The surface this nanobody covers on the ribonuclease VapC, from Pseudomonadota, is mostly helix, with a few loop residues alongside. It mixes small and greasy side chains with charged ones, most of them positive.

The target sequence: MLKYLLDTNIVIYVIKQRPIELLATFNRHHGRMAISAITLAELIHGAEKSQFPARNLATVEDFCSRLQVLPYTDSAAMHYGGIRAALEKIGQPIGVNDLHIAAHARSHGLILVSNNLREFERVPGLLMENWLE

The starting nanobody: EVQLLESGGGEVQPGGSLRLSCAASGFTFSSYAMSWYRQAPGKQREWVSTINIDGRTLYAESVKGRFTISRDNAKNTLYLQMSSLRAEDTAVYYCAKSSEDDPLLFDDVDSWGQGTLVTVKP

Here is the predicted structure of the unmutated complex.
Amino acid sequence: MLKYLLDTNIVIYVIKQRPIELLATFNRHHGRMAISAITLAELIHGAEKSQFPARNLATVEDFCSRLQVLPYTDSAAMHYGGIRAALEKIGQPIGVNDLHIAAHARSHGLILVSNNLREFERVPGLLMENWLE
Amino acid sequence: EVQLLESGGGEVQPGGSLRLSCAASGFTFSSYAMSWYRQAPGKQREWVSTINIDGRTLYAESVKGRFTISRDNAKNTLYLQMSSLRAEDTAVYYCAKSSEDDPLLFDDVDSWGQGTLVTVKP
């Protein structure tokens, strides 16, 4: 059963295997992790614009084989709209892709894994962990 | 200073085998993903294979099943075992060290060797 949704920065650290302790944590949670299709879009964009797309696309494919990629749904979109409105009321907006990923995690009741908990702590009802502490 | 010195290239008949080596110095070899790339005359440099820090390997589709990448961290050496060689494998083969410091870097070659020529005779 899924428990965690990894944000894009955490995924990049896992892919680069730095720090190595993060890889151990990642391996320990095998079968319980997902990423949003939004994160996949960011990884594919980076790979396609790189000097060596074949190498980097192979890396993304290998990474995605070890967890689940969740489609971005209408439920996630409804969470996004609600969170955005709430954050605007208190003058504390978040970056657009980060907000989509947070909404996606909340819509599934998953724990968002990020190295920037300060940005996300203002999102109502979002469960969070930092695997890079 | 990072140095990457390839060897093991040469001429071979189709279906033959070669083993390339890359002697590395000037950095902590075991802390970096290492790769092989190749460049045929008149073509762009293309990725061949990568071995990550944890030992996981990746291969370009054109070489999968025929080439094997490996590393010996005690000897600071990267290897490429090439078998079932074909004319399209003719190229200069380059050893490459990844960069460590850009979390968004997918084009992550930080240093290149000088290359070793592999020629598969028609």

Numbering runs sequentially along each chain, without an antibody scheme. All structures and binding effects here come from computation, not experiment. Each candidate is built on, and compared with, the reference: the best design so far.

The first candidate combines R56L and D107H. In the binder's CDR2 loop, Arg56 forms a salt bridge with target Asp62 and lies against the like-charged Arg66, while Asp107 in CDR3 grazes target Asn56. What happens to complex formation? It is predicted to be strongly disfavored. No reliable pose emerges, so the new contacts are unknown. Losing the salt bridge may matter, but either swap could be responsible.

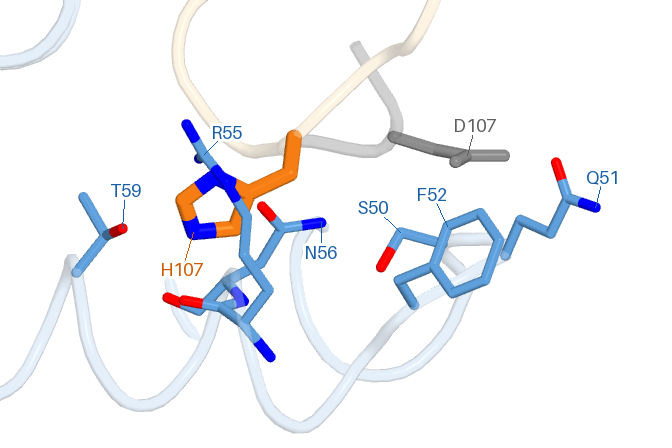
D107H laid onto the earlier pose near target Arg55 and Asn56, with the old side chain gray, the new one orange and target residues blue. Here and below, any dashes link polar atoms that lie close in one sampled model; a bond that most other predictions lack is treated as absent in the text.

Binder Ser31, in CDR1, has a backbone hydrogen bond with target Arg18. Is S31Q expected to enhance affinity or reduce it? Neither, by prediction, so the start remains the reference. Gln31 keeps the bond, and binder Asp107 adds a backbone bond with target Arg55. The link to Arg18 probably depends little on the side chain at 31.

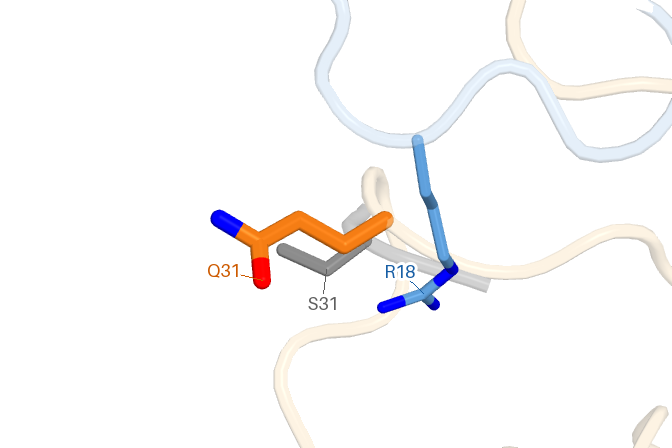
S31Q beside target Arg18.

In CDR3, Ser99 only brushes target Lys16, whereas Phe106 nestles among target Leu43, Gly46, Ala47, Asn56 and Val60. Does a candidate with S99D and F106S bind more tightly or more loosely than the reference? More loosely, the prediction says, and without a trustworthy pose. Serine could hardly fill the space left by an aromatic ring, which is a plausible cause, though the two swaps are not separated.

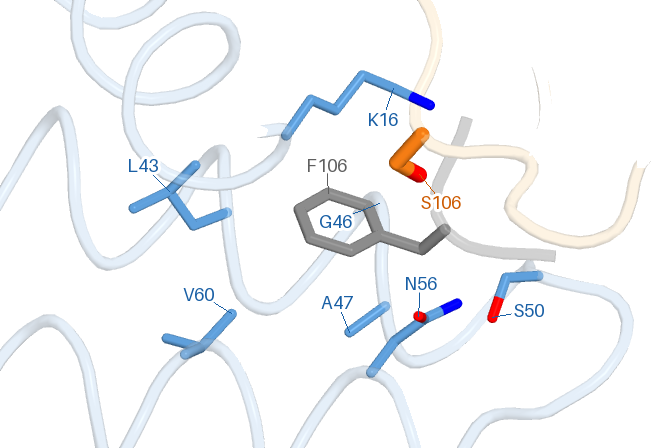
F106S among target Leu43, Gly46, Ala47, Asn56 and Val60.

Binder Pro103, also in CDR3, makes only glancing contact with target Ile12 and Lys16. Is P103G predicted to improve on the reference? Yes, by a wide margin, and it is carried forward. Gly103 has no lasting contact itself, but its loop gains several: Asp101 makes a backbone hydrogen bond with target Lys16, and Asp102 and Asp107 form salt bridges with target Arg18. Binder Ser31 and Thr50 lose their hydrogen bonds. Trading rigid proline for flexible glycine likely lets this acidic loop settle against the target's positive charges.

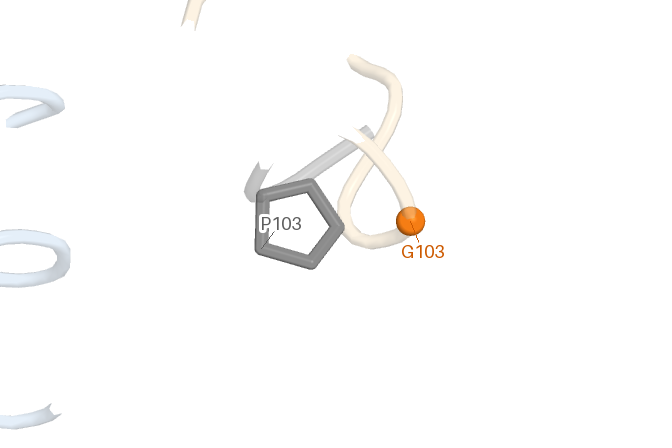
P103G, with the old binder laid onto the new pose and no target residue near enough to draw.

Further along CDR3, Leu105 rests on target Ile12. Would you agree that L105E makes a better binder? The prediction disagrees: it is about equal, and the reference stands. Glu105 makes a backbone hydrogen bond with target Lys16. Its neighbors rearrange too, with binder Asp101 gaining a salt bridge to that lysine and Asp102 losing its bridge to target Arg18. The gains and losses seem to cancel.

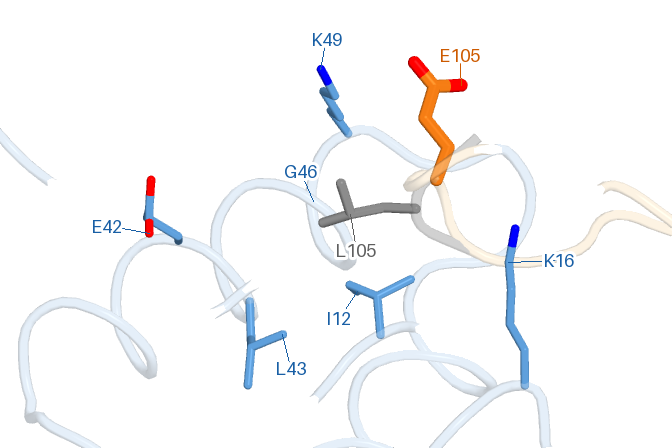
L105E with target Ile12, Lys16, Leu43 and Lys49.

Binder Asn52 in CDR2 skims target Gln17, and Ser98 in CDR3 has no consistent partner. Do N52F and S98D together retain, exceed or fall short of the reference's binding? They are predicted to exceed it, and both are kept. Asp98 forms a salt bridge with target Arg55, while the binder's new Phe52 only brushes target Gln17 and Thr59. The charge pair is an appealing explanation, but neither swap is tested alone.

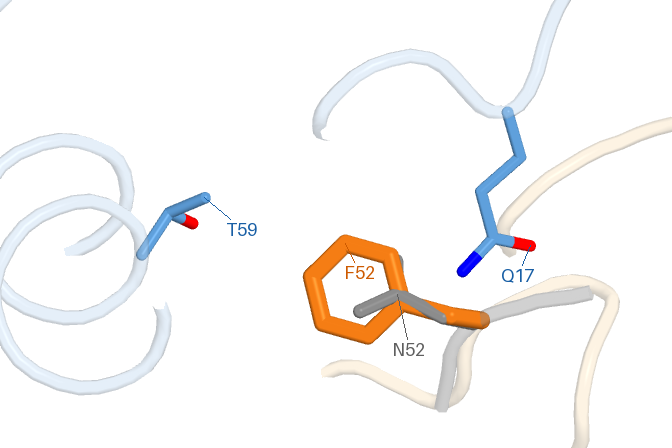
N52F near target Gln17 and Thr59.

Binder Ile53, in CDR2, leans on target Gln17 and shares a backbone hydrogen bond with it, while Asp108 in CDR3 lies against target Gln51. How do I53Y and D108T affect complex formation? It is predicted to be much less favorable, so both are dropped. Tyr53 bonds to the backbone of Gln17 and reaches target Ile20, but Thr108 hardly meets Gln51. Binder Asp54 loses its backbone bond with Gln17, and Asp102 its bridge to target Arg18. The bulky ring may shift the fit, or the lost negative charge may matter.

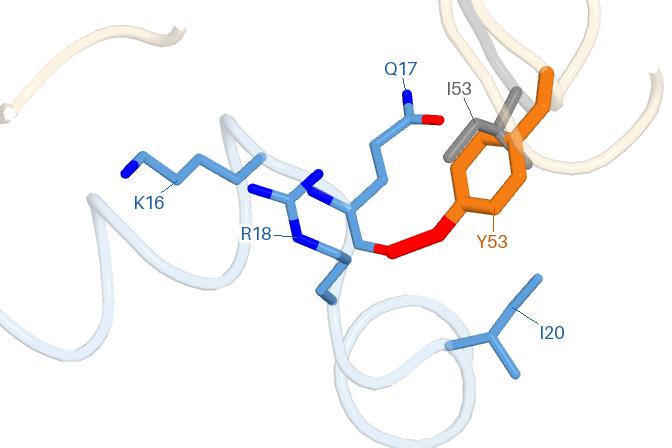
I53Y with target Gln17, Arg18 and Ile20.

Thr50 in CDR2 now sits just within reach of target Arg55. Should T50L raise affinity or lower it? It is expected to do neither, and threonine stays. Leu50 presses against Arg55 and binder Phe52 settles on target Gln17, while binder Glu100 stops resting on target Arg18. Extra nonpolar contact here apparently adds little.

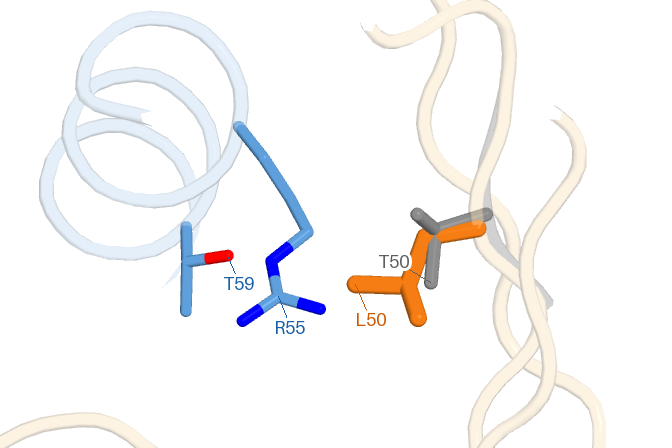
T50L beside target Arg55 and Thr59.

Binder Ala33, in CDR1, has no regular contact with the target. Is the A33I candidate tighter or looser than the reference? It is predicted to be tighter, and becomes the new reference. Ile33 reaches target Lys16, while binder Phe52 and Asp102 come to rest on target Gln17 and Tyr13, respectively. The larger side chain probably fills a gap along the lysine's hydrocarbon stem, and the gain comes despite binder Asp107 losing its salt bridges to Lys16 and Arg18.

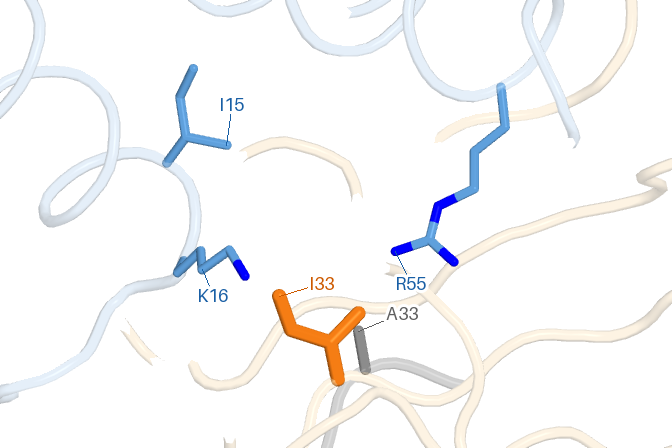
A33I with target Ile15, Lys16 and Arg55.

Leu58 in CDR2 lies across target Ala58, Thr59 and Asp62, and Asp102 in CDR3 touches target Tyr13 while pairing with Arg18. Are L58N and D102F together an improvement? No, they are a predicted step backward. Asn58 trades that packing for a hydrogen bond to the backbone of target Ala58. Phe102 spreads over target Tyr13, Lys16 and Arg18 but cannot form a salt bridge, although binder Glu100 picks one up with Arg18. The lost leucine packing, the lost charge, or both could explain the drop.

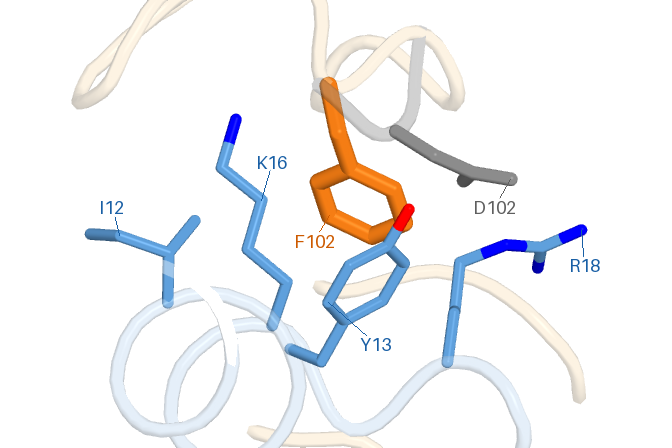
D102F among target Ile12, Tyr13, Lys16 and Arg18.

Asp54 in CDR2 hydrogen-bonds to target Gln17 and sits against it and Leu23, while Asp101 in CDR3 has a backbone bond with target Lys16. Is it fair to claim that D54S with D101V binds better? No, predicted binding is about equal, and neither is kept. Ser54 preserves the hydrogen bonds without the packing, Val101 merely grazes Lys16, and binder Ser31 regains its bond with target Arg18. A small polar residue may be enough at 54.

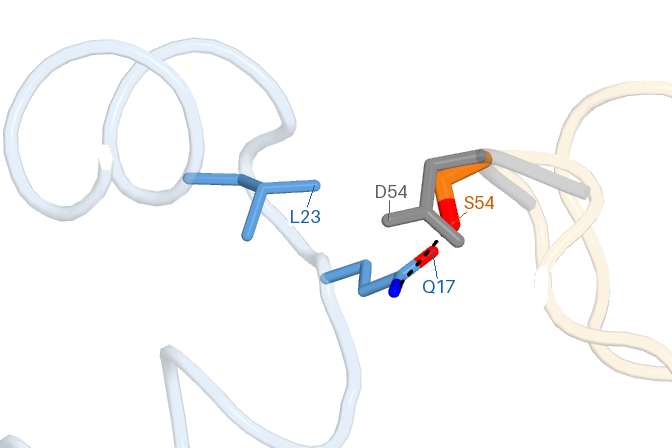
D54S beside target Gln17 and Leu23.

Binder Tyr32, in CDR1, now has only faint contact with target Arg18. Does Y32A match, beat or trail the reference? It is predicted to match it, so the reference is unchanged. Ala32 makes no persistent contact, binder Asp107 recovers its salt bridge with target Lys16, and Asp102 slips off target Tyr13. The binder's tyrosine ring seems dispensable in this pose.

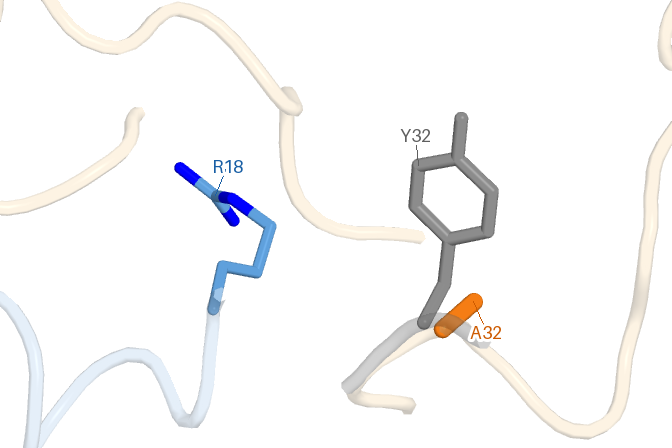
Y32A near target Arg18.

L58Y changes only the CDR2 leucine that covers target Ala58, Thr59 and Asp62. What does it do to complex formation? The complex is predicted to be strongly disfavored. Tyr58 touches Asp62 and hydrogen-bonds to it, but gives up Ala58 and Thr59. As with asparagine here, a hydrogen bond replaces broader packing, which suggests that this stretch of helix suits leucine's compact, nonpolar shape.

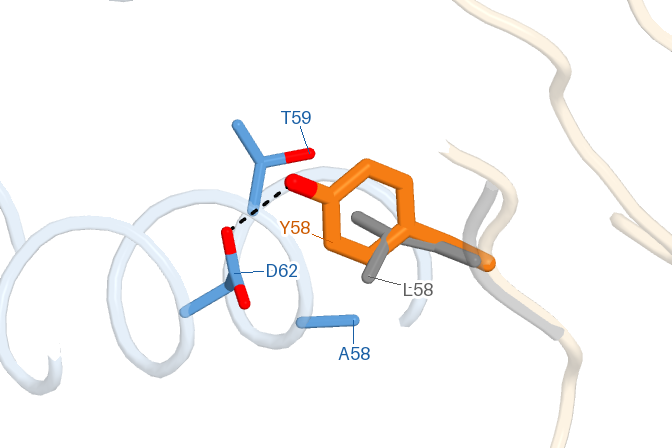
L58Y with target Ala58, Thr59 and Asp62.

Back in CDR3, Asp101 shares a backbone hydrogen bond with target Lys16. Is D101S affinity-enhancing or affinity-reducing? It is expected to be neither, and is not carried forward. Ser101 keeps only a light touch on Lys16. At target Arg18, binder Asp102 loses its salt bridge while Ser31 gains a backbone bond. Taken with the valine candidate, this suggests that position 101 does not need its charge.

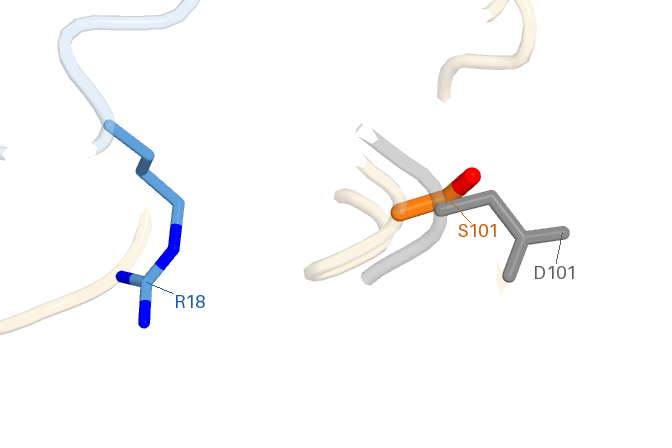
D101S near target Arg18.

In the current reference, Leu105 of CDR3 contacts both Ile12 and Leu43 on the target. Does L105E bind more tightly or more loosely in this setting? Neither: it is predicted to bind about as well, so leucine remains. Glu105 makes a backbone bond with target Lys16 and a salt bridge with target Lys49, amid small shifts in the loop. Once again, polar contacts appear to make up for lost packing.

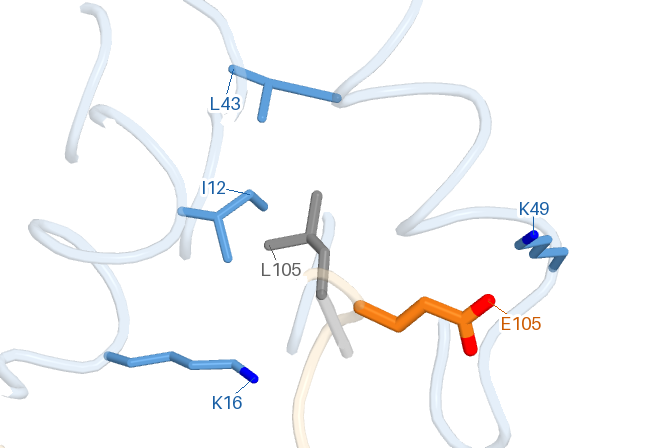
L105E among target Ile12, Lys16, Leu43 and Lys49.

The best design overall carries A33I, N52F, S98D and P103G. It is predicted to bind far better than the start, with a confidently modeled interface.

Its sequence: EVQLLESGGGEVQPGGSLRLSCAASGFTFSSYIMSWYRQAPGKQREWVSTIFIDGRTLYAESVKGRFTISRDNAKNTLYLQMSSLRAEDTAVYYCAKDSEDDGLLFDDVDSWGQGTLVTVKP

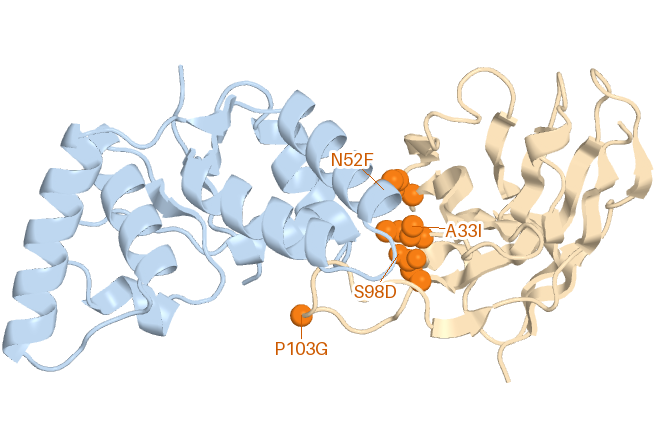
The whole final complex, with the target pale blue, the binder pale orange and side chains that differ from the start as orange spheres.

So what does VapC want from a binder? The predictions favor a flexible, acidic CDR3, with glycine at 103 and aspartates at 98 and 102 facing target Arg55 and Arg18. Backbone hydrogen bonds tie this loop to target Lys16 and Arg18, while binder Ile53 and Asp54 hold target Gln17.

Around these polar links, they favor nonpolar side chains that fit: isoleucine at 33 against target Lys16, leucine at 58 across target Ala58 and Thr59, and probably an aromatic ring at 106 over target Gly46 and Ala47. The framework contributes too, though it is never varied, with Tyr37 and Trp112 on the target's Phe52 and Trp47 along the helix bearing target Arg55.

Binder positions 31, 32, 50, 54, 101 and 105 tolerate the swaps tried, without predicted gain. The clearest things to avoid are proline at 103 and tyrosine at 58. Replacing binder Arg56, Asp102, Phe106, Asp107 or Asp108, or enlarging Ile53, also looks risky, though that evidence comes only from paired swaps.